Nanobody design against a bacterial auxin-binding protein

Target, auxin-binding protein from bacteria: MRTLRTALAAVTSGALLTGCMLFARPPKDLDYSRTRASEGGRYRATIHPQGDTIPQGKLQRWTLHVETAAGAPVDSAAITVDVGMPQHGHGLPTKPRVTRALGHGDYLVEGMKFNMGGWWVVTFRVHADAGTDSVVFNLKL

Starting nanobody, numbered sequentially rather than by an antibody scheme: QVQLQESGGGLVQAGGSLRLSCAVSGITVSSSIMYWYRQAPGKQRELVAIIGRGGKTFYADSAKGRFTISRDNTKNTVYLQMDNLKPEDTAVYYCNADLGGSDYWGQGTQVTVSS

The two are predicted to dock like this:
């Protein structure tokens, strides 16, 4: 009788392969609408990307329309643009910005260039008489 | 049903002038942001001019000082007056409308500028 023990140190020196290399997919049921309310409800904005599709790797222009919640056009807003991929943790290599107020709540946005496919988020931070608020748009390229 | 129909293109000598028209039905031009684009053979389509809903106008650098975008709300028509034309202005010119995030295009009109 004897010597019953000893689990083999089984090769549990497993290869702990990290999950850092996930093939990320966009969350399901994202709202891809081109007209969105701002997060605090102060504004409602509409984007107009040029063309039938949004091209990868091409500098492009958009227009942005901004209204108050009551539907009045917002002129003379100070607007900043942030573009990024939430699943990749960084933004564009270019500097998207509003370059002109076109009147009647319309703004020209330049510097848009999407360097890879996937889920992008474009955020417009609007500062105007109704206050400061952000409007967030989702893109899938 | 929205339709944009360009006209007024043709052959013109360098230094000459043309007036393009975009007749619009199904939407109101004063309620839309209206654009002129052009595309030369083998090149990407490029912006030429914008007229905003309030009538404010903007131009690409290549058009500034030579081209004028305008509209006639009673005829529901947008125009591009092109003066001092150059061979590099040779392209198909397209009218484009943005209404509420919807994007409408005409079929284009050819402009050819000879030296």
């Amino acid at each position: 009788m004897r010597t019953l023990r000893t689990a083999l140190a089984a090769v549990t020196s497993g290869a702990l392969l990290t999950g850092c290399m996930l093939f990320a997919r966009p969350p399901k049921d994202l709202d891809y609408s081109r007209t969105r309310a701002s997060e605090g409800g102060r504004y409602r904005a509409t984007i107009h990307p040029q063309g039938d599709t949004i091209p990868q790797g091409k500098l492009q222009r958009w227009t942005l329309h901004v209204e108050t919640a009551a539907g009045a056009p917002v002129d003379s807003a100070a607007i900043t643009v942030d573009v990024g991929m939430p699943q990749h943790g960084h933004g564009l290599p270019t500097k998207p910005r509003v370059t002109r107020a076109l009147g009647h709540g319309d703004y020209l946005v330049e510097g848009m260039k999407f360097n890879m496919g996937g889920w992008w988020v474009v955020t417009f931070r609007v500062h105007a008489d109704a206050g400061t608020d952000s409007v967030v748009f989702n893109l899938k390229l | 049903q929205v339709q944009l129909q360009e006209s007024g293109g043709g052959l013109v000598q360098a230094g000459g002038s043309l007036r393009l028209s975009c007749a619009v039905s199904g939407i109101t031009v004063s309620s839309s942001i209206m654009y002129w684009y052009r595309q030369a053979p083998g090149k990407q389509r490029e912006l030429v001019a914008i007229i905003g809903r309030g009538g404010k106008t903007f131009y690409a650098d290549s058009a500034k000082g030579r081209f004028t975008i305008s509209r006639d709300n009673t005829k529901n028509t947008v125009y591009l007056q092109m003066d001092n034309l150059k061979p590099e202005d040779t392209a198909v010119y397209y009218c484009n409308a943005d209404l509420g995030g919807s994007d409408y295009w005409g079929q284009g009109t050819q402009v050819t500028v000879s030296s």

All structures and binding outcomes here are computed predictions, and none comes from an assay.

Candidate 1. R53S/K56F changes two CDR2 residues of the starting nanobody. R53 forms a salt bridge with target D106, hydrogen-bonds to H65 and packs against H65 and H104, while K56 hydrogen-bonds to the target backbone at A101 and rests on L102. The predicted effect is a large loss of affinity, and the starting design remains the current lead. The variant has no reliable docked arrangement. Serine is too short and lacks the charge to replace the salt bridge, and phenylalanine has no side-chain donor, so either mutation could be responsible.

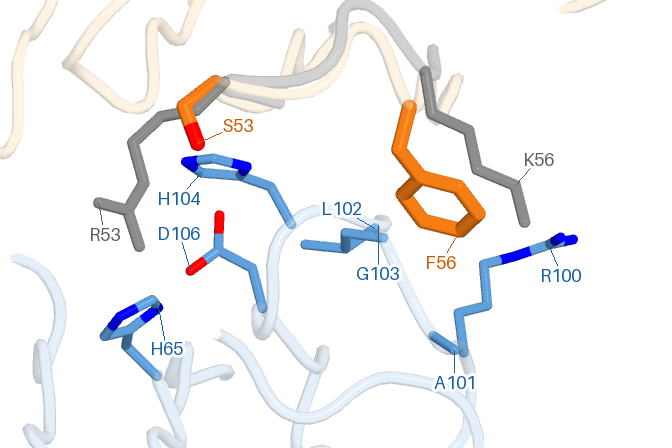
R53S/K56F overlaid on the earlier pose near target H65, A101, L102 and D106, with old side chains gray, new ones orange and target residues blue. These views use one predicted model apiece and draw its polar contacts as dashes; the description keeps to bonds found in a majority of the models.

Candidate 2. F58K/D103F replaces a CDR2 ring that packs against target R100 and L102, and a CDR3 aspartate that hydrogen-bonds to target H48 but lies near the like-charged D52. With both applied, binding is expected to weaken sharply. The model cannot place the variant with confidence. Lysine would bring a positive charge beside target R100, and phenylalanine would put a bulky ring in a polar spot, which may outweigh any relief from removing the acid.

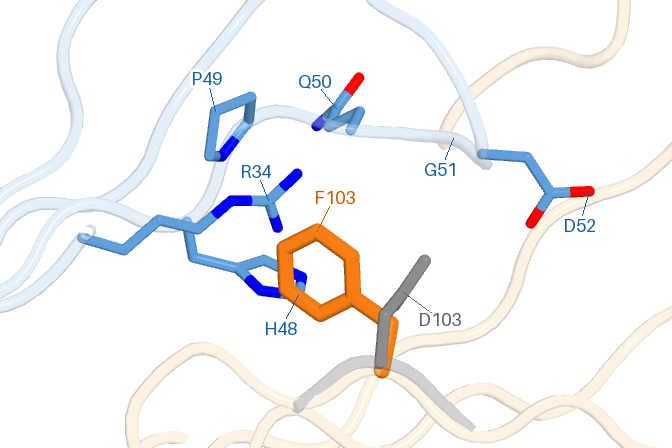
D103F overlaid on the earlier pose beside target H48, Q50, G51 and D52.

Candidate 3. K56I/F58Y alters the CDR2 pair that flanks target L102, with K56 bonded to the backbone of target A101 and F58 lying against target R100. Relative to the current lead, the predicted association is much weaker. No dependable pose emerges. Tyrosine adds only a hydroxyl, whereas isoleucine trades a long, flexible amine for a branched hydrocarbon, but their effects cannot be separated.

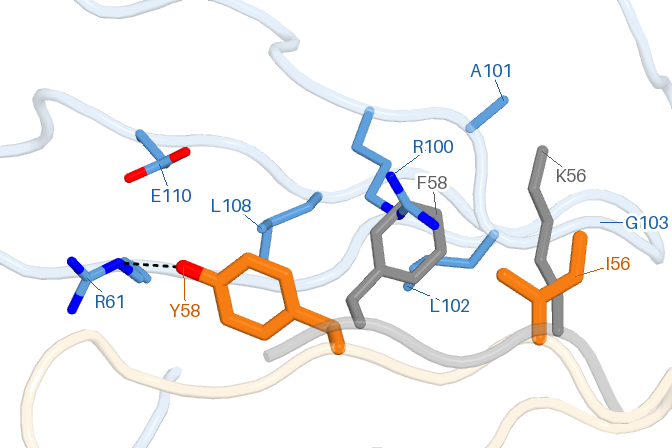
K56I/F58Y with target R100, A101, L102 and L108.

Candidate 4. I33M/D103N changes the CDR1 residue that packs against target D106, and the CDR3 aspartate that bonds to target H48 close to D52. According to the prediction, this variant binds better, and it becomes the current lead. M33 keeps the packing on target D106, N103 only grazes target H48, G51 and D52, and the backbone of nanobody R45 gains a hydrogen bond to target Q50. Asparagine plausibly helps by removing repulsion from D52 while staying small and polar, unlike the earlier phenylalanine. Methionine may also contribute.

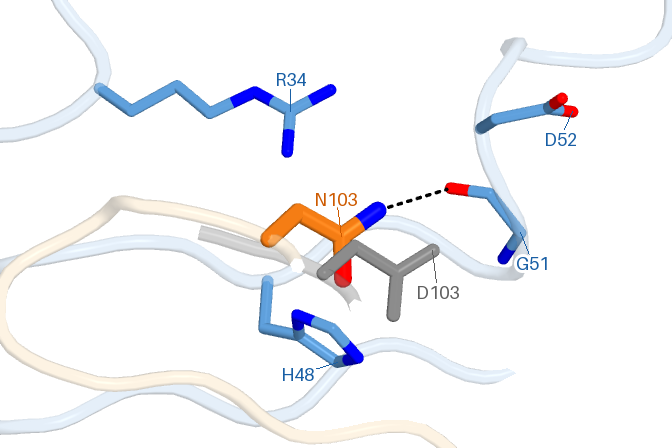
D103N with target R34, H48, G51 and D52.

Candidate 5. R53E/G100S is built on the lead carrying I33M/D103N. R53 still engages target H65, H104 and D106, while G100 in CDR3 makes only slight contact with target T35 and T46. The pair is predicted to be strongly affinity-reducing and is dropped. Its placement on the target is uncertain. The likeliest cause is the loss of the salt bridge, with an acid now facing target D106, although serine could also disturb CDR3.

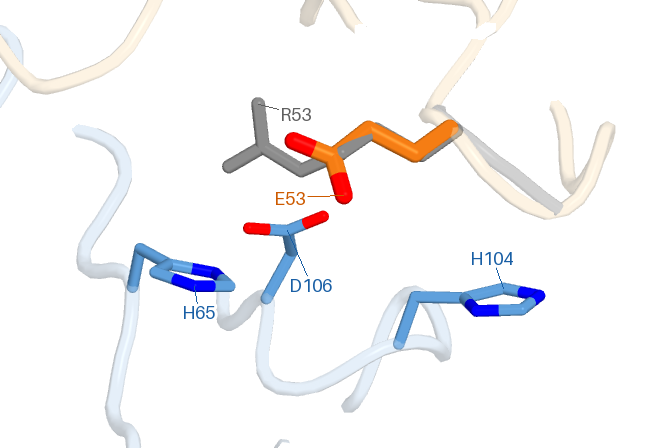
R53E overlaid on the earlier pose near target H65, H104 and D106.

Candidate 6. Y35F/D98L acts on two residues that pack against target H48. Y35, in CDR1, also packs on target T63 and hydrogen-bonds to it, and D98 belongs to CDR3. When these mutations are applied, binding should weaken greatly. The model finds no convincing complex. Phenylalanine keeps the ring but loses the hydroxyl, and leucine removes a polar neighbor of the histidine, suggesting that hydrophobic contact alone does not satisfy this patch.

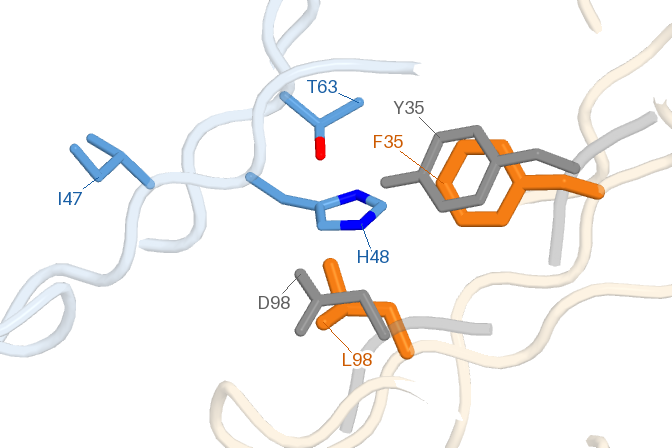
Y35F/D98L with target I47, H48 and T63.

Candidate 7. G54T/G101R adds side chains at two glycines. G54 in CDR2 brushes target H104, and G101 in CDR3 brushes target T35 and T46. Compared with the current lead, the computed association is far weaker. There is no trustworthy pose, and the sparse original contacts do not explain the loss. A branched threonine or a long arginine might crowd the interface or strain a loop.

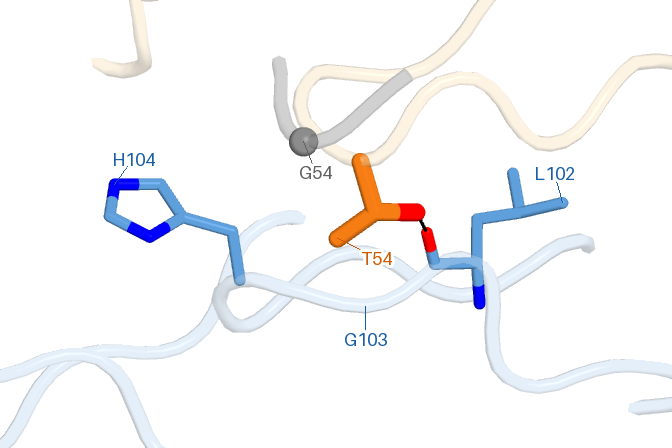
G54T with target L102, G103 and H104.

Candidate 8. R53I/G54M places hydrophobic residues at adjacent CDR2 positions, where R53 bonds to target H65 and D106 and G54 sits lightly against target H104. The model predicts much poorer binding than for the current lead. It gives no reliable binding geometry. Isoleucine can make neither of the arginine's polar interactions, and methionine may be too large for its position.

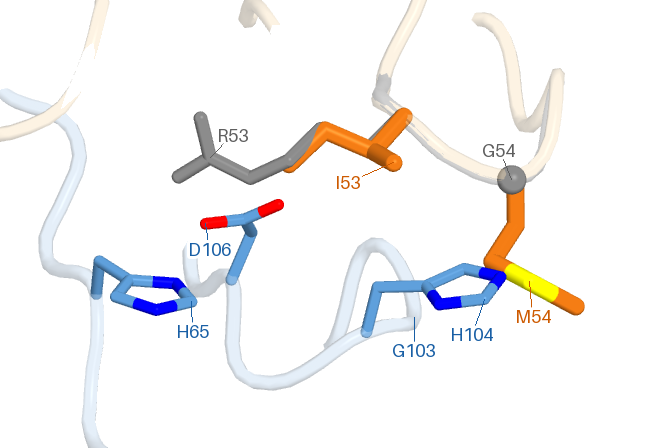
R53I/G54M overlaid on the earlier pose near target H65, G103, H104 and D106.

Candidate 9. Y35W/R53N enlarges the ring that contacts target H48 and T63, and shortens the residue that reaches target H65, H104 and D106. The predicted result is a steep fall in affinity. The variant does not dock convincingly. Both new side chains can donate hydrogen bonds, but tryptophan presents its donor in a different place, and asparagine lacks the arginine's reach and charge.

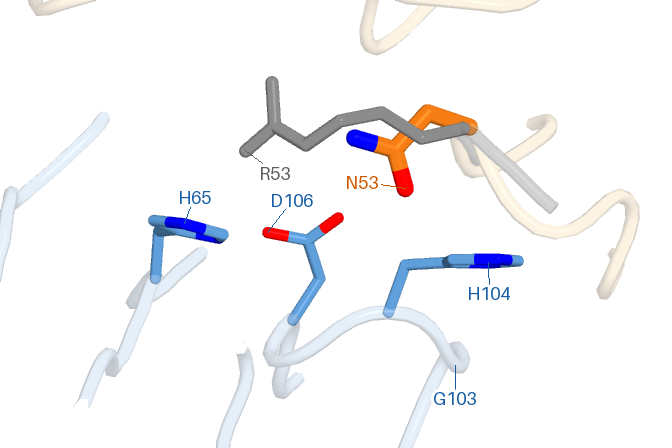
R53N with target H65, G103, H104 and D106.

Candidate 10. R53T/D98N neutralizes two nanobody charges, the arginine paired with target D106 and the aspartate packed against target H48. With these in place, binding is expected to be far weaker. The pose is again unresolved. D98N preserves size and polarity, so the repeated loss of R53 is the more likely cause, though a need for the acid at position 98 is not excluded.

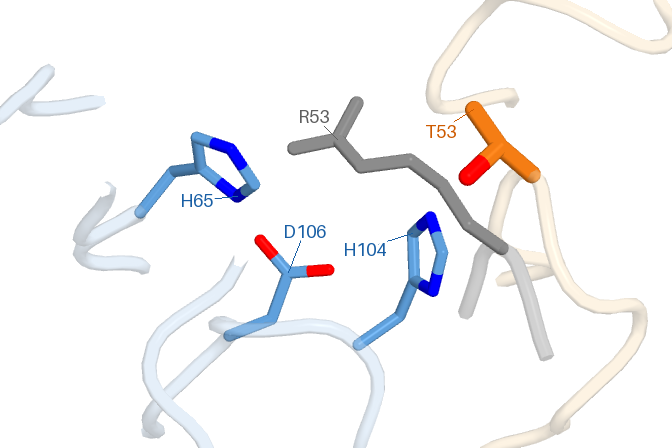
R53T with target H65, H104 and D106.

Candidate 11. Y35T/R53L replaces the tyrosine lying on target H48 and T63 and the arginine bonded to target H65 and D106. Against the current lead, the modelled association weakens drastically. No clear binding mode remains. Threonine retains a hydroxyl but probably cannot carry it as far as T63, and leucine offers nothing to the target's aspartate.

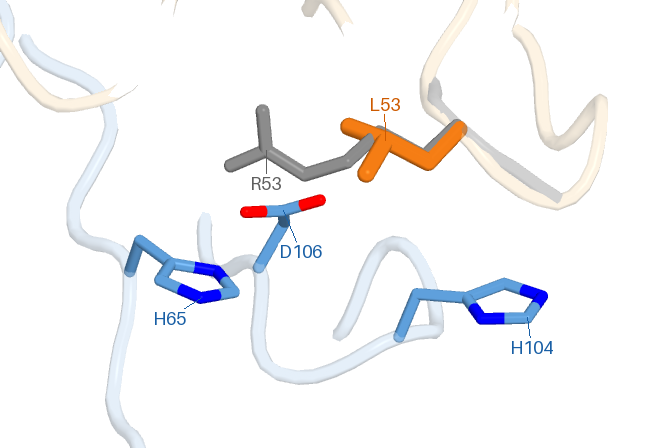
R53L overlaid on the earlier pose near target H65, H104 and D106.

Candidate 12. Y35R/G54S exchanges the ring that packs on target H48 and bonds to T63, and adds a small side chain at the glycine that skims target H104. By prediction, this variant binds much worse than the current lead. The model cannot settle on a placement. Arginine is a poor match in shape and charge for a tyrosine, and that change could mask whatever the serine does.

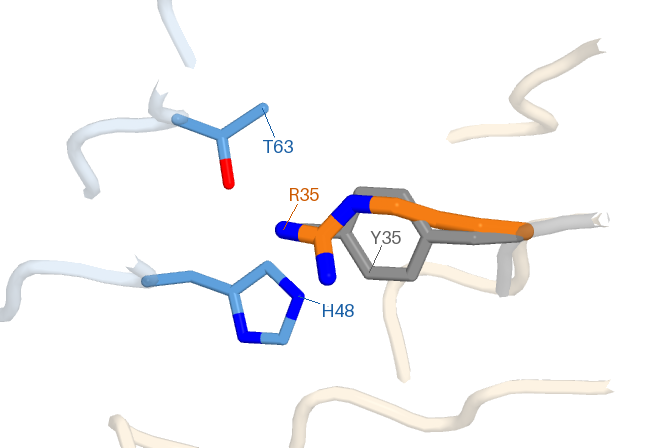
Y35R overlaid on the earlier pose beside target H48 and T63.

Candidate 13. Y35F/R53L removes the hydroxyl that bonds to target T63 and the charged group that bonds to target H65 and D106. The computed effect is strongly affinity-reducing, and the lead is unchanged. The complex is poorly defined. As in candidate 11, R53L accompanies a change at position 35, and restoring a ring there brings no rescue. The polar groups probably matter at one or both sites.

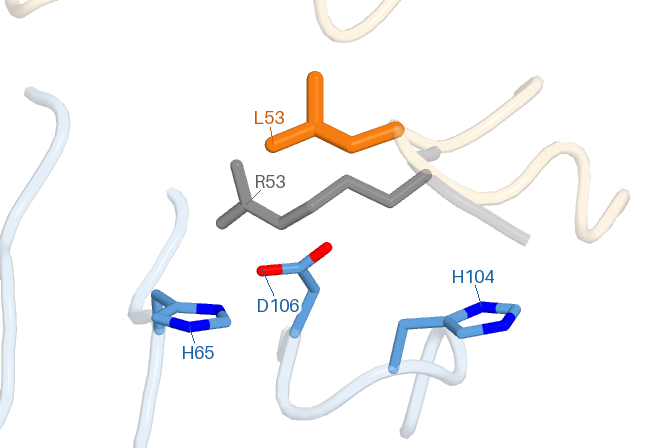
R53L with target H65, H104 and D106.

Candidate 14. F58K/N103F acts on a lead in which F58 packs against target R61, R100 and L108, and N103 lightly touches target H48, G51 and D52. Once both are introduced, binding should weaken severely. As with the same two residues in candidate 2, no credible pose results. Lysine would sit between target arginines and give up the aromatic packing, but the bulk of F103 remains an alternative explanation.

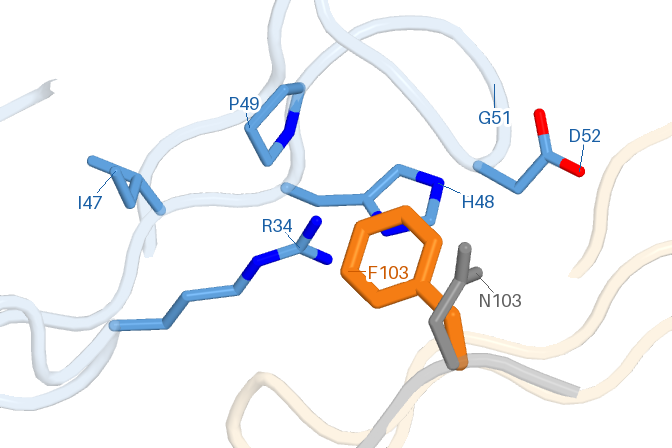
N103F overlaid on the earlier pose near target H48, P49, G51 and D52.

Candidate 15. G54S/D98E adds a small polar side chain at the glycine grazing target H104 and lengthens the acid that packs against target H48. Relative to the current lead, the predicted association strengthens, and both mutations are carried forward. S54 hydrogen-bonds to the target backbone at L102 and packs against G103. E98 keeps the contact with target H48, and framework Y37 of the nanobody now packs there too. The serine's new bond is a plausible source of the gain, though glutamate may share in it. Since G54S also appears in candidate 12, that loss now points toward Y35R.

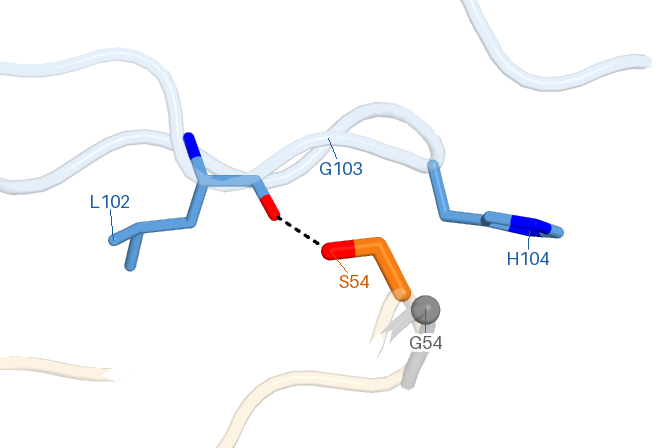
G54S with target L102, G103 and H104.

Candidate 16. G100D/G101D introduces adjacent acids into CDR3 of the new lead, where both glycines lightly touch target T35 and G101 also reaches T46. The prediction has this variant binding far worse, so it is not kept. D101 hydrogen-bonds to target T35, and D100 grazes target T46 and H48. Elsewhere, nanobody Y37 loses its packing on target H48, R45 its backbone bond to Q50, and R53 its packing on H65. Acids so close to nanobody E98 may reshape the loop and shift the binder, costing more than the new bond provides.

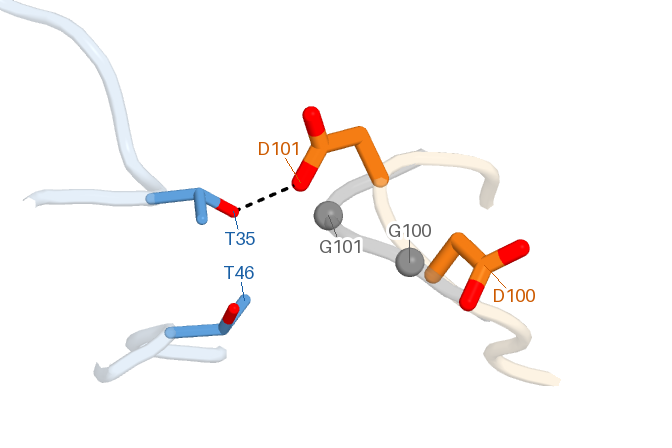
G100D/G101D with target T35 and T46.

The best design is candidate 15, which carries I33M/G54S/D98E/D103N. It is predicted to bind far better than the starting nanobody, with moderate confidence in the modelled interface.

Final sequence: QVQLQESGGGLVQAGGSLRLSCAVSGITVSSSMMYWYRQAPGKQRELVAIIGRSGKTFYADSAKGRFTISRDNTKNTVYLQMDNLKPEDTAVYYCNAELGGSNYWGQGTQVTVSS

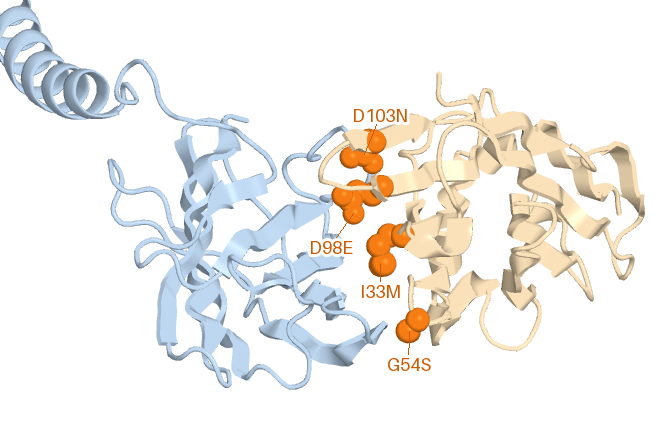
The whole final complex, with the target pale blue, the nanobody pale orange and the side chains that differ from the start shown as orange spheres.

The predictions favor keeping a long, positively charged arginine at nanobody position 53 to engage target H65, H104 and D106, and a tyrosine at 35 to cover target H48 and hydrogen-bond to T63. Every candidate replacing either has much weaker predicted binding, although each also carries a second mutation. In CDR2, they also favor lysine at 56 against target L102, phenylalanine at 58 against target R61, R100 and L108, and a small serine at 54 to bond to the target backbone. Methionine at 33 packs against target T63 and D106.

Around target H48, the modelled preference is for polar residues. In the final design, nanobody E98 packs against it, and N96 and N103 hydrogen-bond to it, with N103 placing no negative charge near target D52. The framework also takes part: Y37 and R45 hold target Q50 and its surroundings, Q44 meets K58, L47 meets R61, and W105 bonds to D52. The predictions argue against swapping these polar contacts for hydrophobic ones, putting a positive charge at 58 or a bulky ring at 103, and adding charged side chains at nanobody positions 100 and 101, which appear best left as glycine.